# Mutating a minibinder against an Acb2/Tad1 hairpin protein

The target was an Acb2/Tad1 hairpin domain-containing protein, possibly a single domain of it, and the binder was a 77-residue minibinder.

Target sequence: MQFPVFNTEMRIPEMTYHDPNSSADIEHRFAFHPATTEEKRAEHGSVRAACKELAHKFDRDLPPGREKSLAVTKLEEAMFWGNAAIARARD

Starting binder: SKEEEEEFLEQALSLIRDSAKAGYTKEEMEKLADKIRENFELLFPKDIVEEMMEKVEKTMERALEEAEEEEAKKKKQ

Backbone model:
């Protein structure tokens, strides 16, 4: 399925809410914590990297507030379960 | 492995702390801890899981206390 590309020259103002402190918090919450075999590290790293990128998008695009905090935290929870699923599949 | 135990424990502790800061209620935090235990039980021996869960529960108690203290500060302002 192809979507038509509209050639609009209208510049949409950049609506971002992140700052150095929130960016640093995201980096900390989704940081790599090495302690597994090389193969498990690669698979966990892929899940962590995808979740971290989405967390930064939330940080940029969502206004500050309780809903944003919950969204980022649920994403962190999803990362935990994804990594657990990878660990169980190796057994 | 011991390294794998430490990694999953640290992820769980971070999740617990971040959830309390995000405003999870005590009930929501307890449900989260139950699910963490269920996952640990699928991954690790029972005696290891109990050791890990002791740390999770202590961290949850402290995190909930800190969240309540922060809320109290906001009311005094």
């Amino acid at each position: 399925m192809q979507f038509p590309v509209f050639n609009t020259e209208m510049r949409i103002p950049e609506m971002t809410y992140h700052d150095p402190n929130s960016s640093a918090d995201i980096e900390h919450r989704f940081a790599f914590h090495p302690a597994t075999t090389e193969e498990k590290r690669a698979e966990h790293g892929s899940v962590r990297a995808a979740c971290k990128e989405l967390a930064h998008k939330f940080d940029r695009d969502l206004p500050p507030g309780r809903e944003k905090s919950l969204a980022v935290t649920k994403l962190e929870e999803a990362m935990f379960w994804g990594n657990a699923a990878i660990a169980r599949a190796r057994d | 492995s011991k390294e794998e135990e430490e990694e999953f424990l640290e992820q769980a502790l971070s999740l617990i702390r971040d959830s309390a800061k995000a405003g999870y209620t005590k009930e929501e935090m307890e449900k989260l801890a139950d699910k963490i235990r269920e996952n640990f039980e699928l991954l690790f021996p029972k005696d290891i899981v109990e050791e890990m869960m002791e740390k999770v529960e202590k961290t949850m108690e402290r995190a909930l206390e800190e969240a309540e203290e922060e809320e109290a500060k906001k009311k005094k302002q």

The site was a largely helical surface on which the target's Phe80, Trp81, Ala84 and Ala87 lay among charged residues, including Arg29, Lys74, Glu76, Glu77 and Arg88. The binder met it with two helices and the loop between them.

All structures and binding effects here were computed, not measured, and may be mistaken. Each design mutated the incumbent, the best binder so far, and was compared with it.

## Design 1: Lys35Phe

Lys35Phe scored below the starting binder. In the second helix, lysine had rested against the target's Trp81. Phenylalanine might seem a natural partner for that ring, but the model could not place the mutant reliably, leaving no contacts to explain the decline.

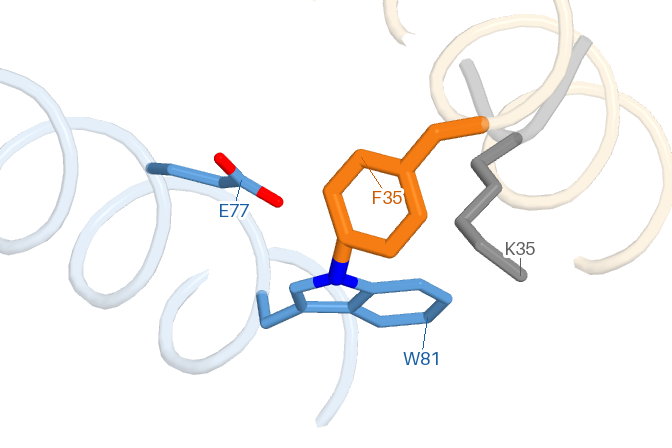
Lys35Phe near the target's Glu77 and Trp81, with the old side chain gray, the new one orange and target residues blue. Dashes in these pictures mark polar contacts in a single prediction; only those that persist from model to model count as bonds in the text.

## Design 2: Asp18Gln + Ala22Glu

Asp18Gln + Ala22Glu, both in the first helix, was predicted to impair binding. Asp18 had formed a salt bridge with the target's Arg29, while Ala22 touched the target's Ser69. The mutant's position was uncertain, and either the lost bridge or the larger, charged residue at 22 could have been responsible.

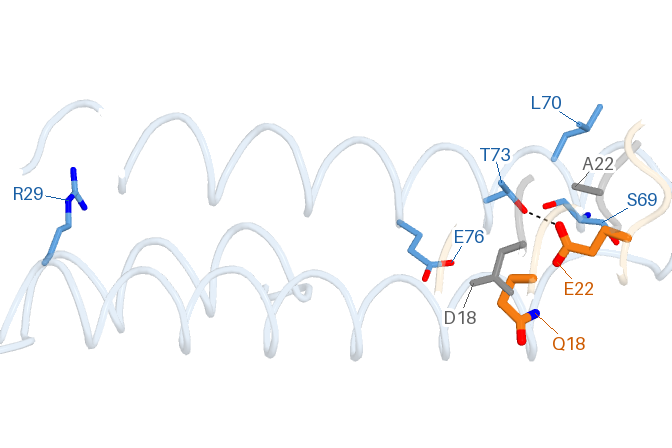
Asp18Gln + Ala22Glu near the target's Arg29, Ser69 and Glu76.

## Design 3: Leu15Lys

Leu15Lys was less likely to bind, by the model. The first-helix leucine had packed against the target's Glu76, Glu77 and Phe80. Although lysine could in principle pair with the glutamates, no dependable arrangement emerged, suggesting that nonpolar packing mattered more here than opposite charge.

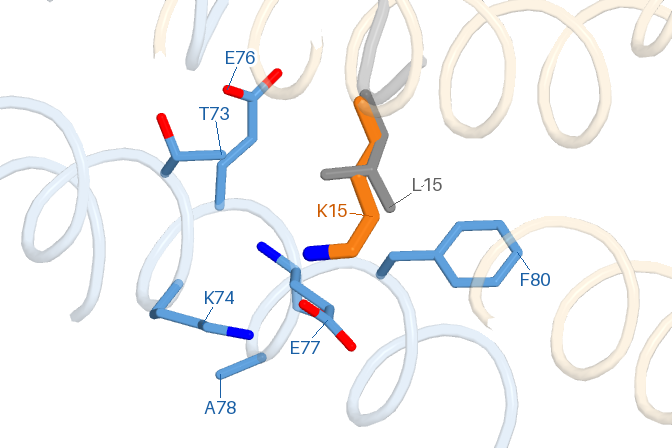
Leu15Lys laid onto the earlier design's pose, near the target's Glu76, Glu77 and Phe80.

## Design 4: Glu4Ala

Glu4Ala ranked about level with the incumbent and was not kept. Near the start of the first helix, glutamate had only grazed the target's Ala87, and alanine made no lasting contact. There was apparently little to lose.

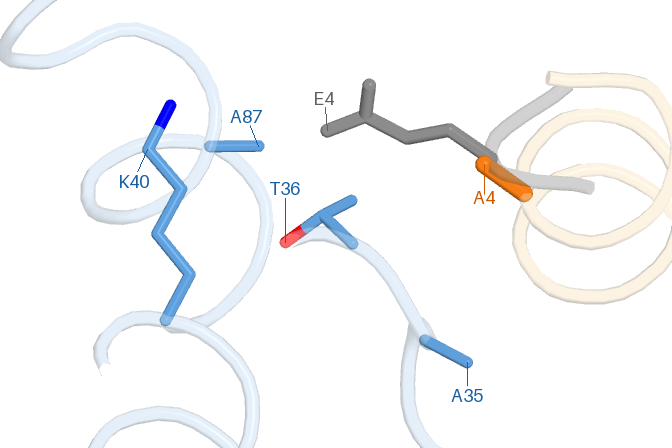
Glu4Ala near the target's Ala35, Lys40 and Ala87.

## Design 5: Glu4Tyr + Tyr24Glu

Glu4Tyr + Tyr24Glu was predicted to improve binding and became the incumbent. Tyr4 packed against the target's His44 and Ala87 and hydrogen-bonded to His44. In the binder's loop, Tyr24 had touched the target's Leu70 and Thr73 and hydrogen-bonded to Lys74 and Glu77. Glu24 kept the Leu70 contact and formed a salt bridge with Lys74.

Elsewhere, the binder's Ser14 and Gly23 backbone gained hydrogen bonds to the target's Glu76 and Arg66, respectively, and its Lys35 left the target's Trp81 to pair with Glu77. Both mutations were chemically plausible gains, but neither was tested alone.

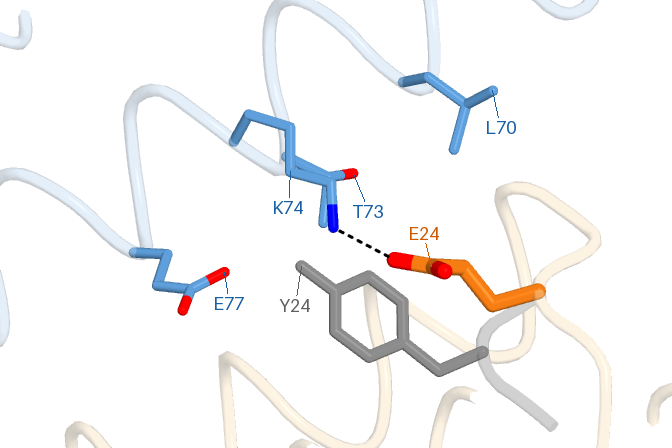
Tyr24Glu near the target's Leu70, Thr73, Lys74 and Glu77.

## Design 6: Leu15His + Asp18His

Leu15His + Asp18His ranked lower than the new incumbent. His18 hydrogen-bonded to the target's Glu76, where aspartate had placed a like charge. However, His15 lost leucine's contact with that glutamate, touching the target's Thr73 and Glu77 instead, and the binder's Lys35 lost its salt bridge. A polar ring may have been a poor substitute for leucine, though the two mutations' effects could not be separated.

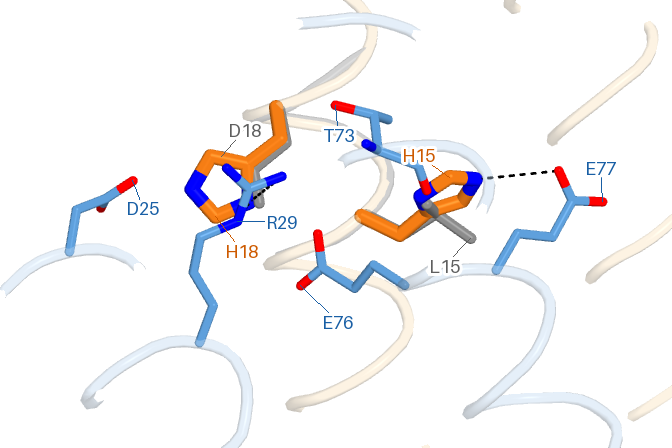
Leu15His + Asp18His near the target's Thr73, Glu76 and Glu77, with the old binder laid onto the new pose.

## Design 7: Phe40Met

Phe40Met was predicted to destabilize the complex. The second-helix phenylalanine had packed against the target's Phe80, whereas the more flexible methionine held no consistent contact with the target. The binder's Tyr4 also lost the target's His44. New contacts elsewhere, including a hydrogen bond from the binder's Asn39 to the target's Arg88, seemingly did not compensate.

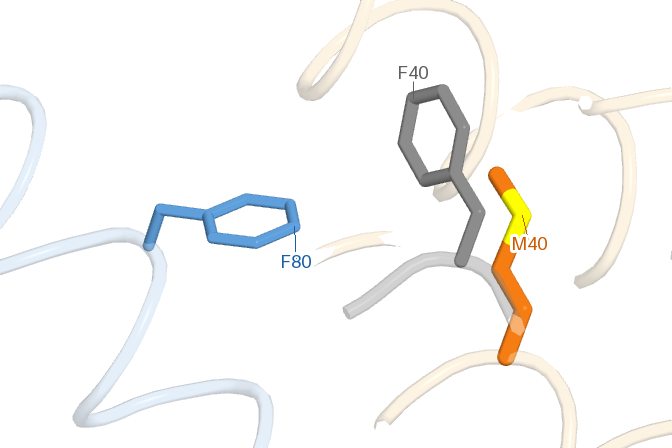
Phe40Met beside the target's Phe80.

## Design 8: Leu42Gly

Leu42Gly scored far above the incumbent and replaced it. Leucine in the second helix had leaned on the target's Arg88, which glycine scarcely touched. The new contacts lay in the first helix: Tyr4 reached Phe32 and Pro34 in a target loop, and the binder's Glu7 also reached Phe32. Glycine usually weakens a helix, but removing bulk here may have let the whole binder settle more favorably.

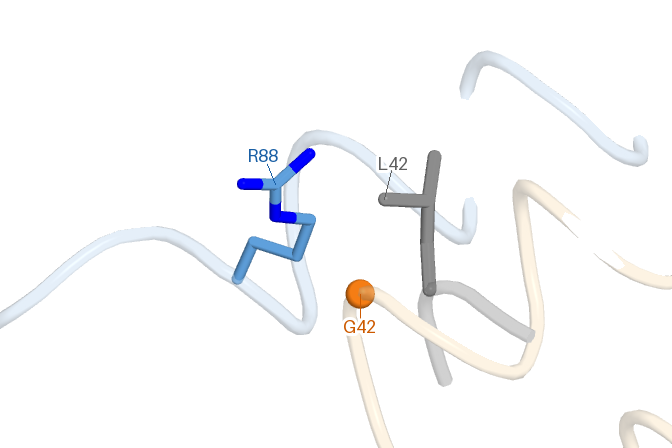
Leu42Gly beside the target's Arg88.

## Design 9: Lys35Asp

Lys35Asp left predicted binding essentially unchanged and was not adopted. In the incumbent, lysine both paired with the target's Glu77 and touched Trp81. Aspartate gave up these interactions and put a negative charge near Glu77. The contacts did not explain this tolerance, but the salt bridge appeared dispensable.

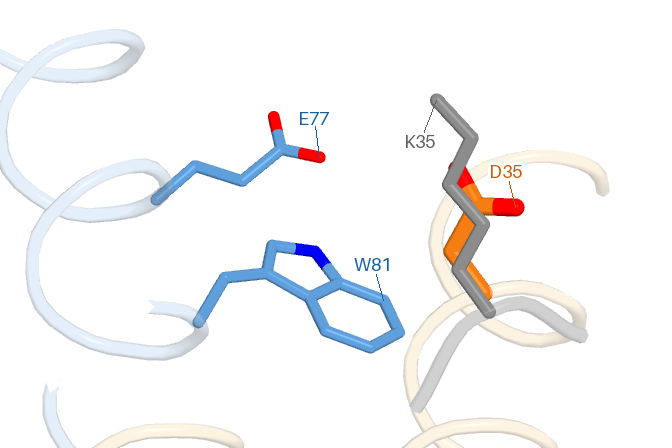
Lys35Asp near the target's Glu77 and Trp81.

## Design 10: Asn39Trp

Asn39Trp was much less likely to bind, by the model. The second-helix asparagine had lain against the target's Phe80 and Trp81; tryptophan touched Trp81, Ala84 and Ala87 instead. The binder's Phe40 lost the target's Phe80, Tyr4 lost the target's Phe32, and Glu7 lost its hydrogen bond to the target's His33 backbone. The large ring probably displaced better interactions than it supplied.

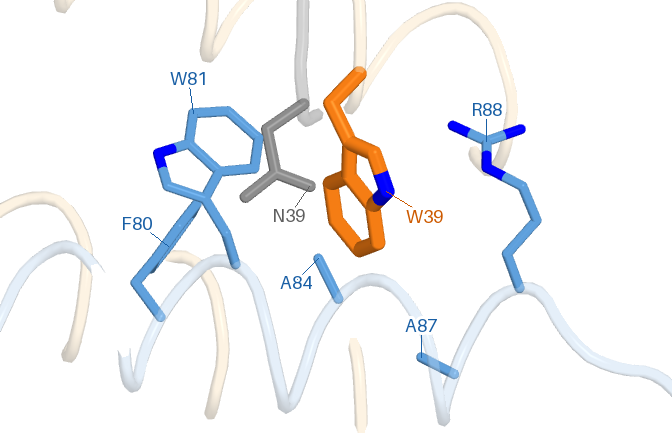
Asn39Trp near the target's Phe80, Trp81, Ala84 and Ala87.

## Design 11: Phe8Tyr

Phe8Tyr ranked far lower than the incumbent. From the first helix, phenylalanine had nestled among the target's Phe32, Phe80, Asn83, Ala84 and Ala87. Tyrosine hydrogen-bonded to the Asn83 backbone but lost Phe80 and Ala84. Accommodating its hydroxyl in this mostly nonpolar patch seemed to pull the ring out of a close fit.

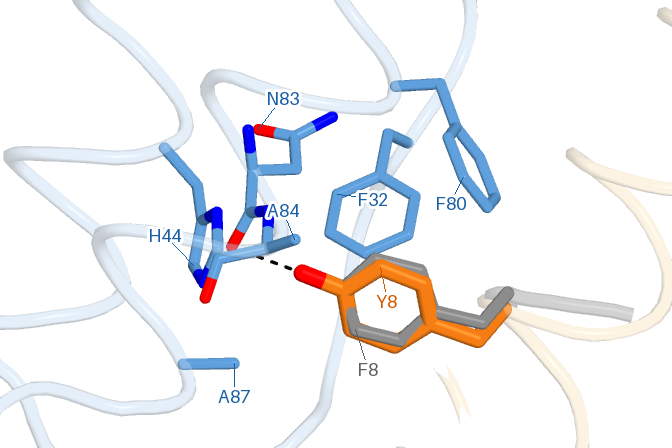
Phe8Tyr among the target's Phe32, Phe80, Asn83, Ala84 and Ala87.

## Design 12: Glu7Phe + Leu32Asn

Glu7Phe + Leu32Asn was predicted to impair binding severely. Glu7 had run along the target's Phe32, His33 and Pro34, hydrogen-bonding to the His33 backbone. Phenylalanine could not make that bond and lay against the target's His33, His44 and Asn83, while the binder's Tyr4 and Phe8 both lost the target's Phe32.

In the second helix, Leu32 had only brushed the target's Glu77, and Asn32 only brushed Lys74. The contacts pointed toward position 7, but losing a nonpolar leucine might also have disturbed the binder's own fold.

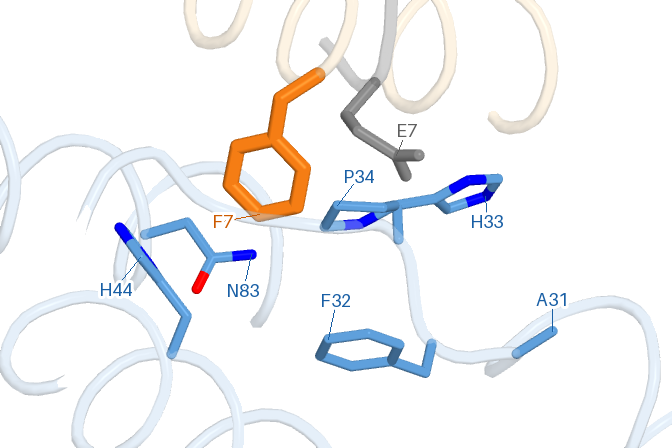
Glu7Phe near the target's Phe32, His33, Pro34, His44 and Asn83.

## Design 13: Gly42Tyr

Gly42Tyr scored far below the incumbent. Tyrosine restored side-chain packing against the target's Arg88, but the binder's Tyr4 lost the target's Phe32 and Pro34, and its Glu7 lost Pro34. This largely reversed the changes seen with Leu42Gly, supporting the inference that bulk at 42 kept the first helix from seating against the target loop.

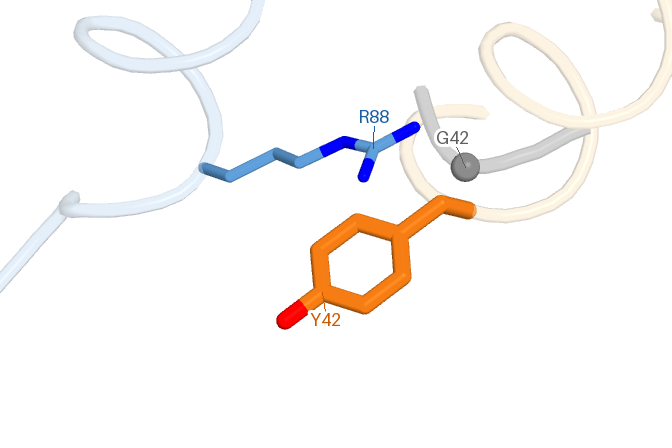
Gly42Tyr beside the target's Arg88.

## Design 14: Leu15Trp

Leu15Trp was predicted to destabilize the complex greatly. Tryptophan retained leucine's contacts with the target's Glu76, Glu77 and Phe80 and added a hydrogen bond to the Thr73 backbone. Farther along the helix, however, the binder's Glu3 lost the target's Ala35, and Tyr4 lost the target's Phe32 and Pro34. The larger ring may have levered that end of the helix away.

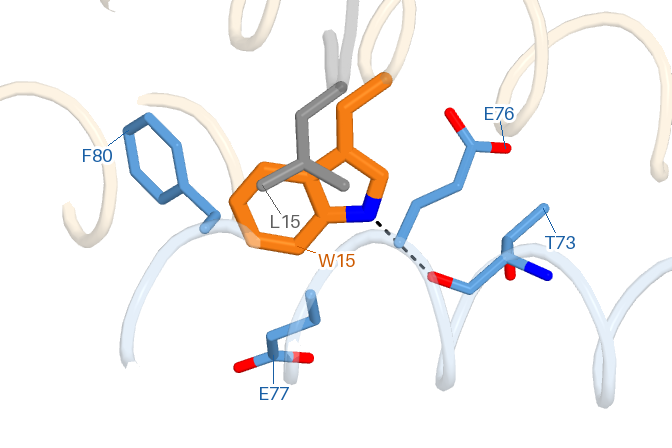
Leu15Trp near the target's Thr73, Glu76, Glu77 and Phe80.

## Design 15: Asp18Ser

Asp18Ser was more likely to bind, by the model, and became the incumbent. Aspartate had paired with the target's Arg29 at the cost of lying near the negative Glu76. Serine, whose hydroxyl can both donate and accept, hydrogen-bonded to both residues and touched the target's Thr73. The binder's Ala12 also gained contact with the target's Phe80. Relief of repulsion by a small, neutral side chain probably outweighed the lost salt bridge.

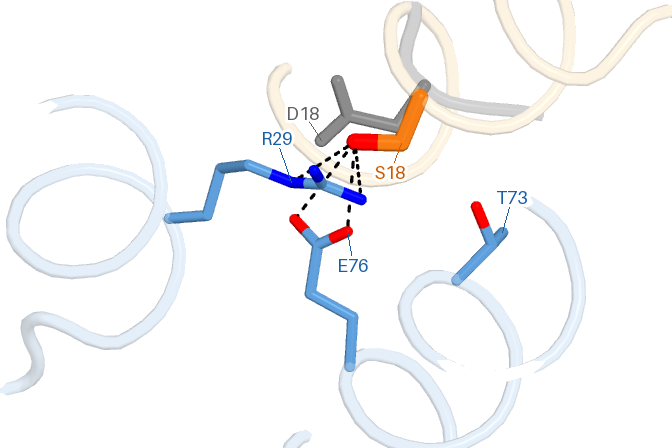
Asp18Ser near the target's Arg29, Thr73 and Glu76.

## Design 16: Glu3Leu

Glu3Leu scored about the same as the incumbent, which stayed. Near the binder's N terminus, glutamate had touched the target's Ala35, while leucine found no stable partner. The binder's Ser1 took up that contact, and its Lys2 formed backbone hydrogen bonds with the target's His33 and Ala35, perhaps offsetting the loss.

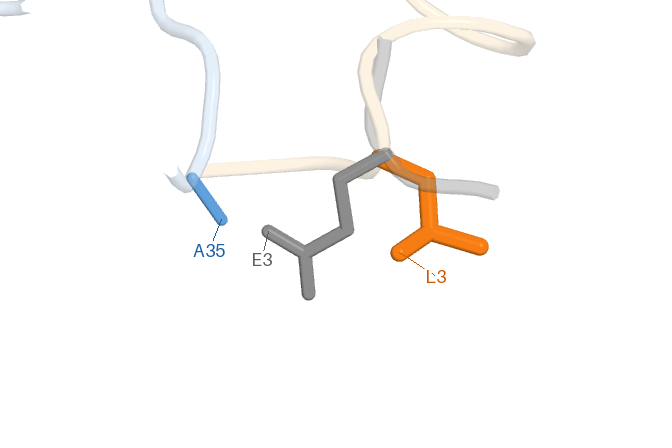
Glu3Leu near the target's Ala35.

## Design 17: Glu3Ile

Glu3Ile made no appreciable difference to predicted binding and was not retained. Isoleucine also lost the contact with the target's Ala35, while the binder's Ser18 gained a backbone hydrogen bond to the target's Thr73. The side chain at position 3 appeared to contribute little.

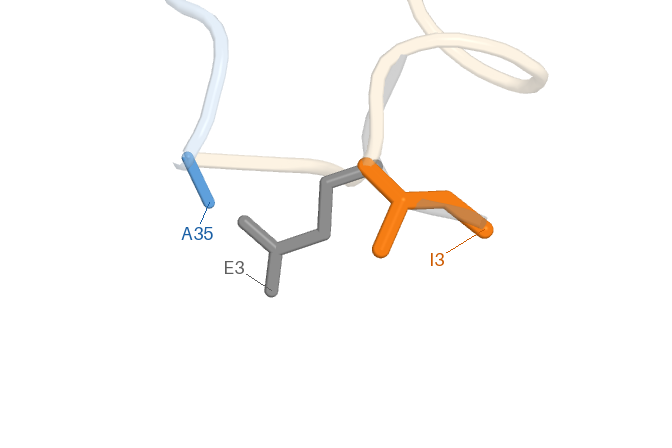
Glu3Ile near the target's Ala35.

## The resulting binder

Design 15 was the best overall. It carried Glu4Tyr + Asp18Ser + Tyr24Glu + Leu42Gly, ranked far higher than the starting binder, and had a confidently predicted interface. In this model, the Gly42 backbone also hydrogen-bonded to the target's Arg88.

Final binder: SKEYEEEFLEQALSLIRSSAKAGETKEEMEKLADKIRENFEGLFPKDIVEEMMEKVEKTMERALEEAEEEEAKKKKQ

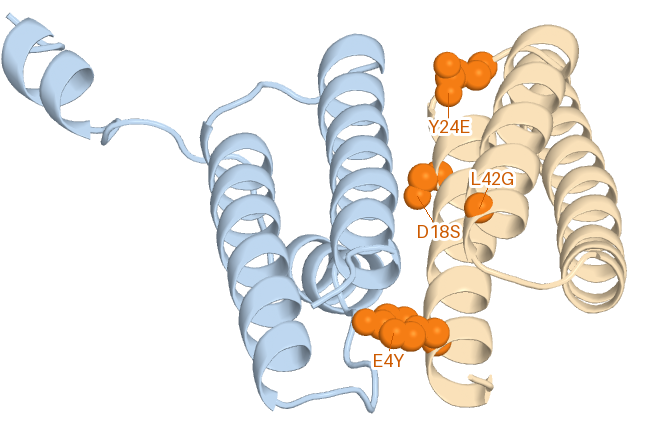
The whole final complex, with the target pale blue, the binder pale orange and side chains that differ from the start as orange spheres.

## What the target wants from a binder

The predictions favored closely fitted nonpolar side chains around the target's Phe80: phenylalanine at binder positions 8 and 40 and leucine at 15. Even Tyr8 and Met40 fared worse, as did lysine or tryptophan at 15. The binder's Gln11, Ile36 and Leu43 also lined this central surface but were never varied.

Toward the edges, the predictions favored a small, neutral hydrogen-bonding residue at binder position 18, between the target's Arg29 and Glu76. Tyr4 against the target's His44 and Glu24 opposite its Lys74 were favored as a pair. The best model also kept the binder's Glu7 bonded to the target's His33 backbone. Binder position 3 tolerated nonpolar replacements, and 35 tolerated either charge, although phenylalanine there ranked lower in the starting binder.

Above all, the predictions favored leaving room, with glycine at binder position 42 and asparagine rather than tryptophan at 39. The mutations to avoid were those that added local contact while drawing the first helix away from the target loop at Phe32 to Pro34.